# Editing an antibody Fv against an Acidobacteriota thioesterase

The target is a thioesterase from an Acidobacteriota bacterium.

Target sequence: MFEGIRVGIHGEKSTEVTNDLTIRTHDENLPAVLSTPAMIYLMEVAASETMHPFLPEGHISVGVEVNIRHLAATPMGDTVIAKATVIEAADNIVKFEVEAHDSRGLVGSGTHTRAALDLDRFKTGLKKRTTRW

Starting Fv, with each chain numbered sequentially: VH: EVKLEESGAELVRPGASVTLSCAASGYTFTDFALHWVKQPPVGGLEWIGTLVPLFDKTAYNQNFKGRATLTADKSSSTAYMELRSLTSEDSAVYYCTRLAMPSLGKDSEDDMDYWGQGTSVTVSS VL: DIQMTQSPSSLSASLGGKVTITCQSSQDIEYISGWYQHKPGKGPRLLIHYGDILEPDIPSRFSGSGSGRDYSFSISNLEPEDTATYYCLQATFSSSTFGAGTKLELK

Predicted starting complex, target first:
Amino acid sequence: MFEGIRVGIHGEKSTEVTNDLTIRTHDENLPAVLSTPAMIYLMEVAASETMHPFLPEGHISVGVEVNIRHLAATPMGDTVIAKATVIEAADNIVKFEVEAHDSRGLVGSGTHTRAALDLDRFKTGLKKRTTRW
Amino acid sequence: EVKLEESGAELVRPGASVTLSCAASGYTFTDFALHWVKQPPVGGLEWIGTLVPLFDKTAYNQNFKGRATLTADKSSSTAYMELRSLTSEDSAVYYCTRLAMPSLGKDSEDDMDYWGQGTSVTVSS
Amino acid sequence: DIQMTQSPSSLSASLGGKVTITCQSSQDIEYISGWYQHKPGKGPRLLIHYGDILEPDIPSRFSGSGSGRDYSFSISNLEPEDTATYYCLQATFSSSTFGAGTKLELK
Repeated sequence: MFEGIRVGIHGEKSTEVTNDLTIRTHDENLPAVLSTPAMIYLMEVAASETMHPFLPEGHISVGVEVNIRHLAATPMGDTVIAKATVIEAADNIVKFEVEAHDSRGLVGSGTHTRAALDLDRFKTGLKKRTTRW
Repeated sequence: EVKLEESGAELVRPGASVTLSCAASGYTFTDFALHWVKQPPVGGLEWIGTLVPLFDKTAYNQNFKGRATLTADKSSSTAYMELRSLTSEDSAVYYCTRLAMPSLGKDSEDDMDYWGQGTSVTVSS
Repeated sequence: DIQMTQSPSSLSASLGGKVTITCQSSQDIEYISGWYQHKPGKGPRLLIHYGDILEPDIPSRFSGSGSGRDYSFSISNLEPEDTATYYCLQATFSSSTFGAGTKLELK
């Protein structure tokens, strides 16, 4: 579909696990370990940033599916690195294999699917959904 | 059975380079980071660097930056450490290790440390 | 980067006694990664994982505790085999750090 988005293109994103990224934000009595939503967010950013340079001007990508397992807990103070690799690309749909790793090993893996969209057409569609009759 | 098998002892001259190997078996090589640790004859344990085979990423202790290079061959599940510009202060035992990683209830073997047997490097004139 | 300050550098103690070793991190962490025993001629041996979890086959006379920046490791009912150097470890991707070590000798 979009030129340059091919199987095997990849990118990475990392973060230090700070308290605000941990499940302690839900309850002070929980251990300060990276939350599943924060891990998935990091993987999504890795995927989004990987495909963005290949999009035509005026296009964005949006997430449409996540299918991810959280395999191990990462304590506050460690670093998590996420990698997103294109494994399928057809029409405006790009599917990624996503993986996350800390100082000890693989902490998450799965797939993430994104759609490339014309931003102006997307904004127009949003207005139609919010317009009252 | 998880095993880390290190290469044999090295006797080298000052100024030379050495490459040590760490062959991993019994687990999925790309699922874990590997760490390299120096044990000098006098003094404490010193972390050298971390290798993440899955991402081909490395990080190094400042004391070894520019002199140490960590690499991996995923097809043979083997990690390597090259140490350059050797001096007598580099005479030590060098370990590779896979640190314990308590998983979310999956594999008990992930809960254990595994260390290589150590490689002795002697730097002599 | 997280730094670990371990104290004391050495200890002498009597058989059957108790010793306590401390590590202080330079910033708040959730758990110290591990406490290690190191004897000459052998590789380091993990005793306690994630602050207070004993490894298999490690006697309950070894214990760990702490939170925030202050962590401690204790051995009670000291035995001759406990003569060793002990290290804390904080593992991170970019700056894993051993404490400087504590040499334990029994009288």

All structures and binding outcomes here come from computation, and none has been measured.

## CDR-H3 and the target's Arg104 loop

The first candidate carries H:p.Met101Gln (H: and L: mark the binder's heavy and light chains, and residues without a prefix belong to the target). H:Met101, in CDR-H3, lies against Ala72, Arg104 and Gly105. In this binder, the edit is predicted to reduce binding sharply. No reliable pose emerges, so new contacts cannot be read. Glutamine is similar in length but more polar, and in this setting it may not make up for the methionine's packing. The starting Fv remains the working design, the best so far and the base for the next edit.

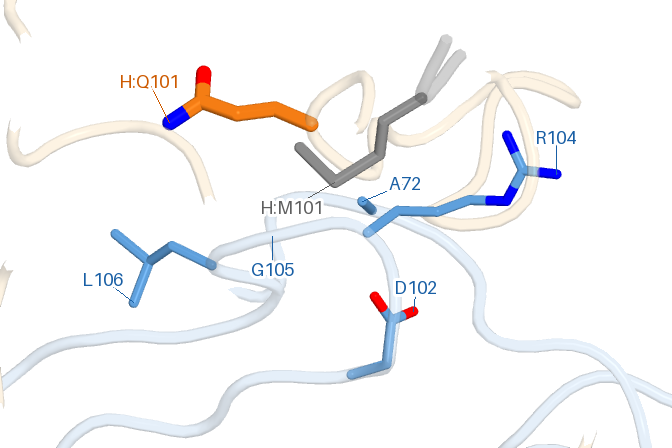
H:p.Met101Gln is overlaid on the starting pose near Ala72, Arg104 and Gly105, with the old side chain gray, the new one orange and target residues blue. Here and below, any dashes link polar atoms that lie close in one sampled model; some don't hold up in repeat predictions, and the text doesn't count them.

The next candidate is H:p.Met101Glu/L:p.Thr92His, pairing the same methionine with a CDR-L3 threonine that only grazes Gly77, Asp78 and Ser103. Predicted affinity for the target worsens greatly, and both edits are dropped. The model finds no convincing placement. Burying a carboxylate could be costly even beside an arginine, but the histidine may also contribute.

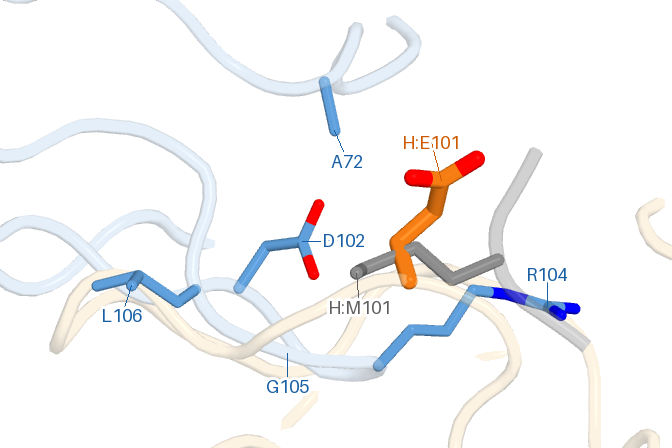
H:p.Met101Glu is overlaid on the starting pose beside Ala72, Arg104 and Gly105.

In H:p.Phe32Gly/L:p.Ser33Ala, the CDR-H1 phenylalanine brushes His101, Arg104 and Gly105, while the CDR-L1 serine hydrogen-bonds to Arg104. Given these edits, the candidate is expected to fall far short of the working design. Its pose is uncertain. Alanine lacks the serine's hydroxyl, and glycine may loosen a loop that the aromatic ring supported, so either edit could be responsible.

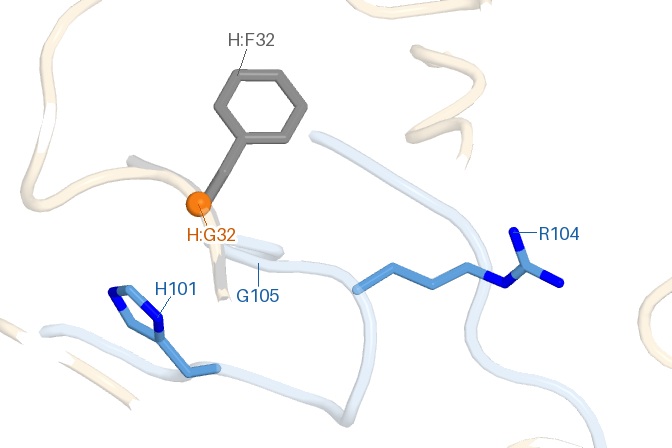
The site of H:p.Phe32Gly is shown with His101, Arg104 and Gly105.

## Heavy-chain loops along the target's strands

H:p.Phe55Lys replaces a CDR-H2 ring that rests across Ile81, Ala82, Lys83, Glu99 and His101. The edit is predicted to weaken binding severely, leaving no dependable model of the complex. Lysine might seem a partner for Glu99, but Lys83 is also close, and a flexible charged chain probably cannot cover this patch as a flat ring does.

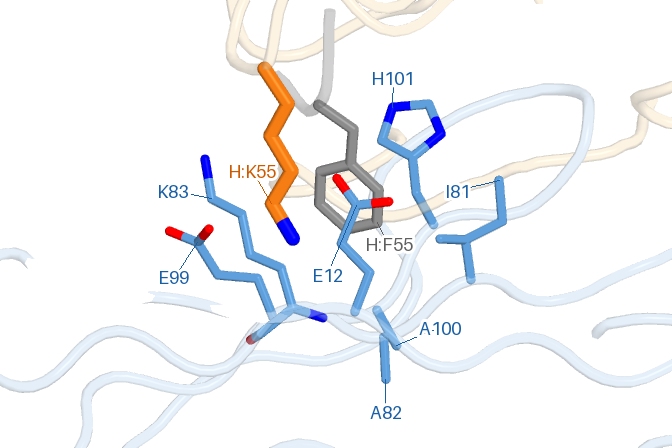
H:p.Phe55Lys is overlaid on the starting pose among Ile81, Lys83, Glu99 and His101.

H:p.Leu99Phe alters a CDR-H3 leucine that leans on Arg104. Computed affinity falls steeply, and the candidate has no well-defined pose. Aromatic rings often stack well on arginine, but this site may be shaped too closely around leucine to accept one.

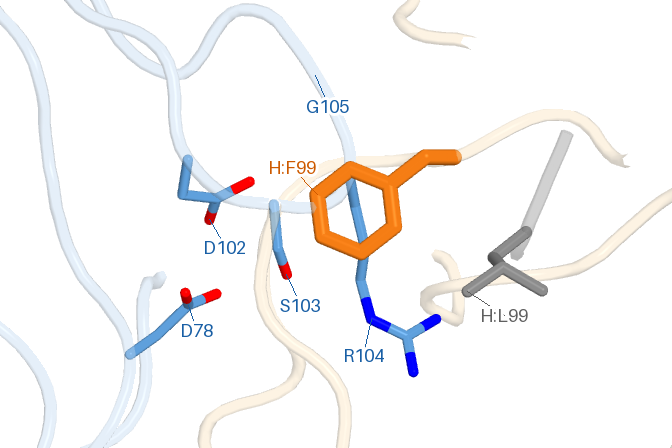
H:p.Leu99Phe is overlaid on the starting pose near Ser103, Arg104 and Gly105.

H:p.Asp31Gln changes a CDR-H1 residue whose backbone hydrogen-bonds to the backbone of Leu106. The candidate is expected to bind far less well than the working design, which is still the starting Fv. It cannot be placed with confidence. Glutamine could make the same backbone bond, so the contacts do not explain the loss.

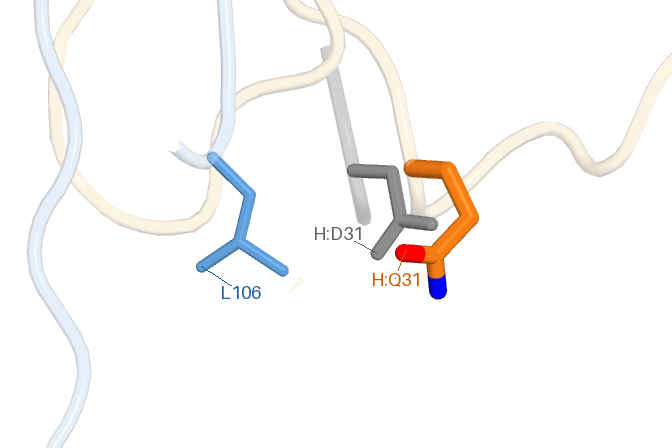
H:p.Asp31Gln is overlaid on the starting pose next to Leu106.

H:p.Val52Ile lengthens a CDR-H2 side chain that sits against His101. In this binder, the edit is predicted to boost binding, and it enters the working design. Isoleucine keeps the His101 contact. Elsewhere, H:Lys57 gains packing on Ile81 and L:Phe93 on Ser103, while L:Ile2 leaves Gly77. The extra carbon plausibly fills space while preserving valine's branched, nonpolar character.

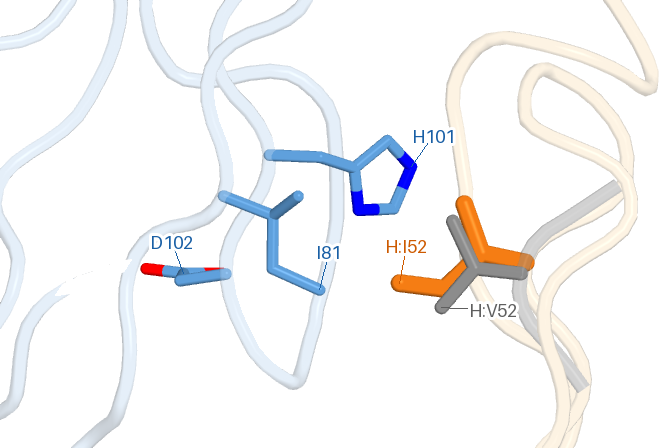
H:p.Val52Ile is shown with Ile81, His101 and Asp102.

## CDR-L3 and CDR-H3

L:p.Thr92Tyr replaces a threonine that now packs against Asp78. Predicted affinity is roughly maintained, so the working design keeps threonine. The tyrosine hydrogen-bonds to the Met76 backbone and lies against Gly77 and Asp78. H:Phe55 also reaches Glu12 and L:Phe93 reaches Thr79, but H:Met101 loses Ala72. There appears to be room for a ring here, although the added contacts bring no clear benefit.

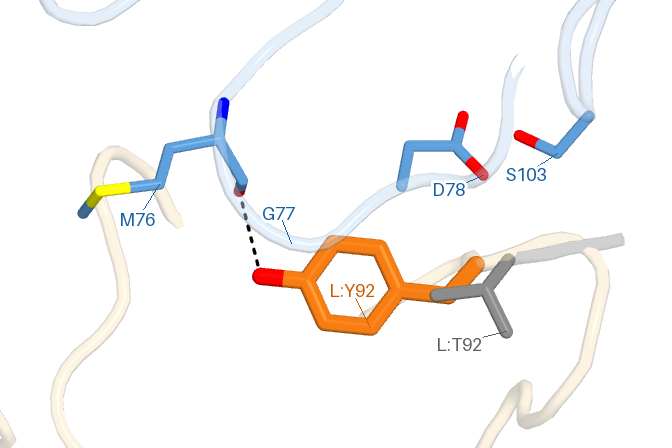
L:p.Thr92Tyr is shown beside Met76, Gly77 and Asp78.

The next candidate is H:p.Met101Gln/L:p.Phe93Tyr. The methionine touches Ala72, Arg104 and Gly105, and the CDR-L3 phenylalanine packs on Ile81 and Ser103 while its backbone hydrogen-bonds to Asp78. The pair is expected to fall well below the working design and is set aside. No trustworthy pose results. The glutamine alone had a similar effect on the starting Fv, so little can be concluded about the tyrosine.

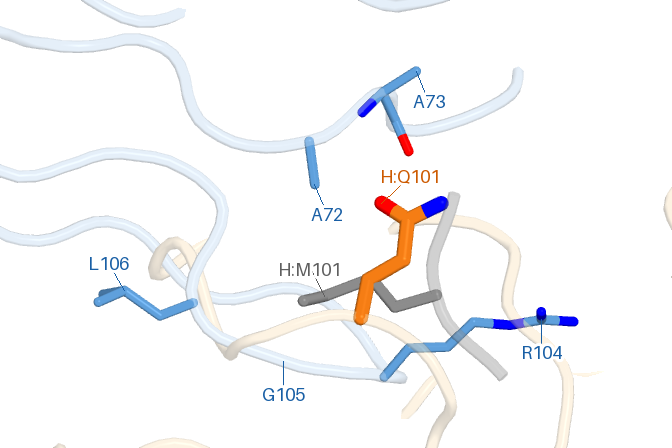
H:p.Met101Gln is overlaid on the working design's pose near Ala72, Arg104 and Leu106.

H:p.Pro102Leu changes a CDR-H3 proline that makes only glancing contact with Ala72 and Ala73. The edit is predicted to strengthen binding and joins H:Ile52 in the working design. Leucine forms a backbone-to-backbone hydrogen bond with Ala73 and packs against Ala73 and Pro75. L:Tyr31 now packs on Ala32 and hydrogen-bonds to its backbone, while H:Met101 slips off Ala72. Proline has no backbone NH and restricts loop shape, so replacing it probably lets the main chains pair, with leucine adding nonpolar cover.

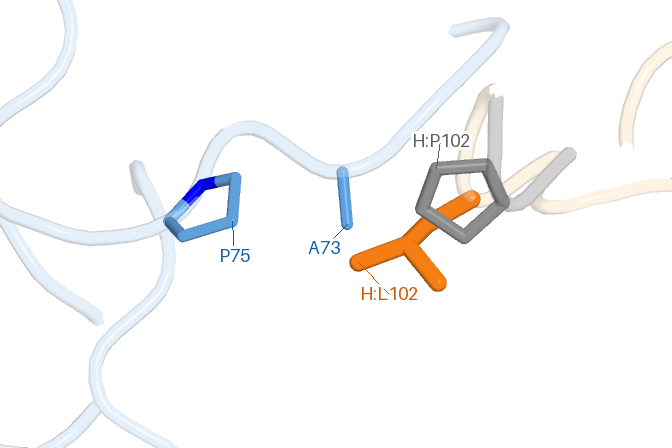
H:p.Pro102Leu is shown against Ala73 and Pro75.

H:p.Phe32Pro/H:p.Met101Ile changes the phenylalanine that skims His101, Arg104 and Gly105, along with the methionine, now resting on Arg104 and Gly105. Modelled affinity worsens greatly, and neither edit is kept. The pose is unresolved. Proline could distort CDR-H1 between H:Asp31 and H:Ala33, which both bond to the target's backbone, or isoleucine's early branch could crowd its site.

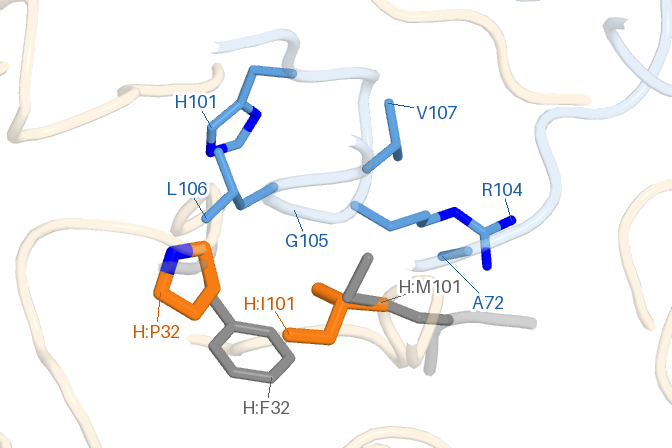
H:p.Phe32Pro/H:p.Met101Ile is overlaid on the working design's pose near Ala72, His101, Arg104 and Gly105.

## CDR-H2 and CDR-H3

H:p.Ile52Val restores the original residue where isoleucine meets His101. The candidate is expected to fall short of the working design, so isoleucine stays. Valine still touches His101, but H:Phe55 trades Glu99 for Ala82, and L:Tyr31 loses its packing on Ala32. Isoleucine is thus preferred in two backgrounds, possibly because its extra bulk helps seat the neighboring loops.

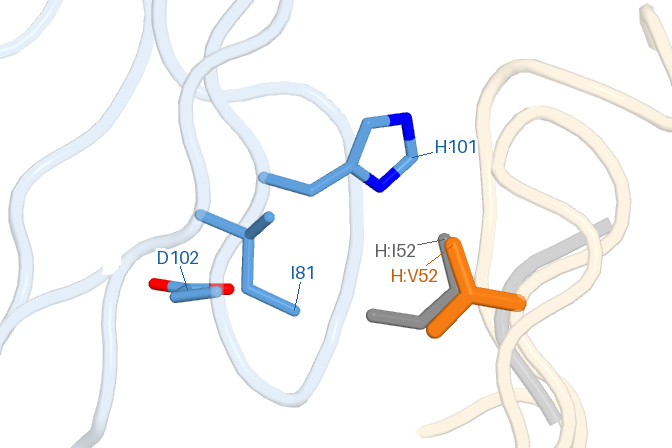
H:p.Ile52Val is shown with Ile81, His101 and Asp102.

H:p.Leu54Ala/H:p.Met101Gln shortens a CDR-H2 leucine lying on Glu99 and His101 and replaces the methionine on Arg104 and Gly105. In this binder, the pair is predicted to boost binding, and both edits are carried forward. Alanine only grazes Lys83, Glu99 and His101. Glutamine packs on Ala72 and Arg104 and hydrogen-bonds to the Leu106 backbone. L:Tyr31 shifts its packing from Ala32 to Pro31, and H:Leu102 loses Pro75.

The same glutamine appeared in two poorly scoring candidates, both with H:Leu54 and H:Pro102. A reshaped CDR-H3 or a smaller residue at H:54 may now let its amide find a partner. Neither edit is tested alone in this background, so the gain belongs to the pair.

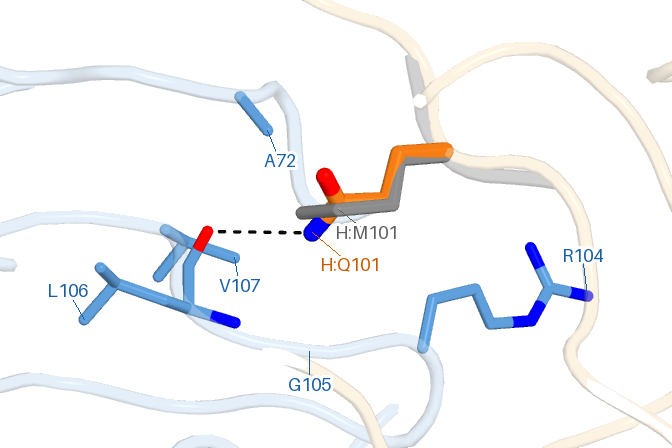
H:p.Met101Gln is shown with Ala72, Arg104, Gly105 and Leu106.

H:p.Gly105Glu adds a side chain at a CDR-H3 position with no persistent target contact. Predicted affinity worsens, and glycine is retained. The glutamate forms a salt bridge with Arg69 and H:Gln101 gains packing on the target's Gly105, but L:Tyr50 loses its hydrogen bond to Arg104. A surface salt bridge may be too little compensation for that bond and for the conformational freedom of glycine.

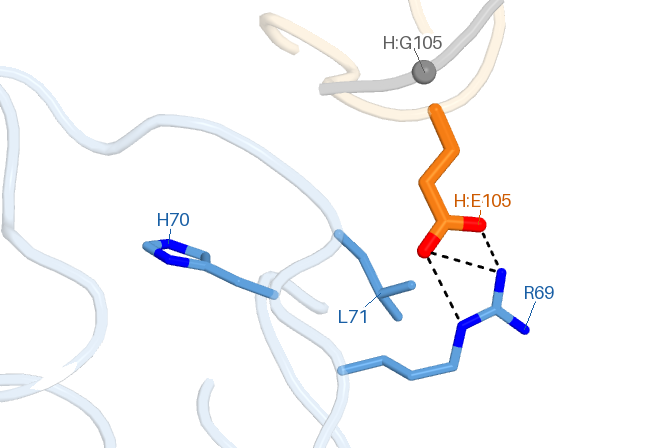
H:p.Gly105Glu is shown near Arg69, His70 and Leu71.

H:p.Leu99Lys returns to the leucine packed against Arg104. Given this edit, the candidate is expected to fall far short of the working design, and it yields no credible pose. A positive charge beside arginine is probably unfavorable. Together with the phenylalanine result, this suggests a site that selects for both shape and nonpolar character.

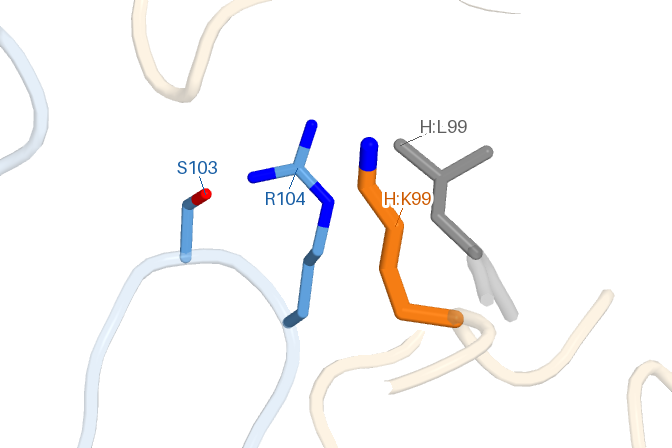
H:p.Leu99Lys is overlaid on the working design's pose beside Ser103 and Arg104.

## The whole interface

The best design overall carries H:p.Val52Ile/H:p.Leu54Ala/H:p.Met101Gln/H:p.Pro102Leu, with the light chain unchanged. It has a confidently modelled interface and is predicted to bind far better than the starting Fv.

Final sequence: VH: EVKLEESGAELVRPGASVTLSCAASGYTFTDFALHWVKQPPVGGLEWIGTLIPAFDKTAYNQNFKGRATLTADKSSSTAYMELRSLTSEDSAVYYCTRLAQLSLGKDSEDDMDYWGQGTSVTVSS VL: DIQMTQSPSSLSASLGGKVTITCQSSQDIEYISGWYQHKPGKGPRLLIHYGDILEPDIPSRFSGSGSGRDYSFSISNLEPEDTATYYCLQATFSSSTFGAGTKLELK

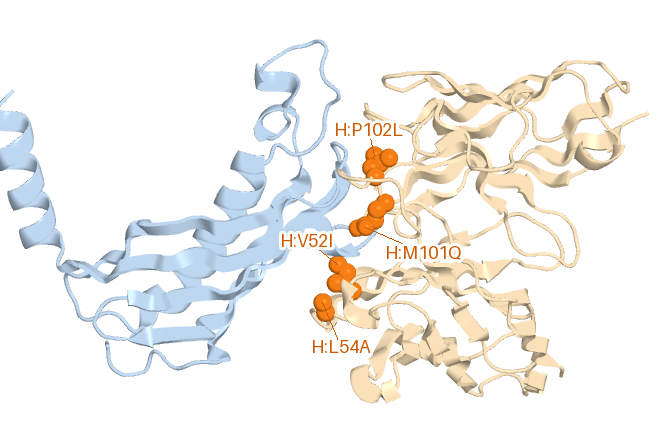
The whole final complex is shown with the target pale blue, the binder pale orange and the side chains that differ from the start as orange spheres.

The predictions favor a binder that surrounds Arg104, with an aliphatic leucine at H:99 and hydrogen bonds from L:Ser33, L:Tyr50 and the H:Ala33 backbone. On the strand face around Ile81 and His101, they favor an aromatic ring at H:55 and isoleucine over valine at H:52. Alanine at H:54 and glutamine at H:101 are favored together, in a design that already has H:Ile52 and H:Leu102.

The target's exposed backbone supplies further anchors. H:Leu102 pairs with Ala73, H:Leu104 with Leu71, and H:Asp31 with Leu106, while H:His35 bonds to the Ser103 backbone. Salt bridges from H:Lys57 to Glu12 and from L:Glu30 to Arg24 persist, although no edit tests them.

The predictions argue against lysine at H:55 or H:99, phenylalanine at H:99, glutamine at H:31, proline at H:102 and glutamate at H:105. Removing the H:Phe32 ring also looks risky, though it is never tried alone. Extra contacts need not help, as L:Tyr92 and H:Glu105 show, and an edit disfavored in one background can be part of a predicted gain in another.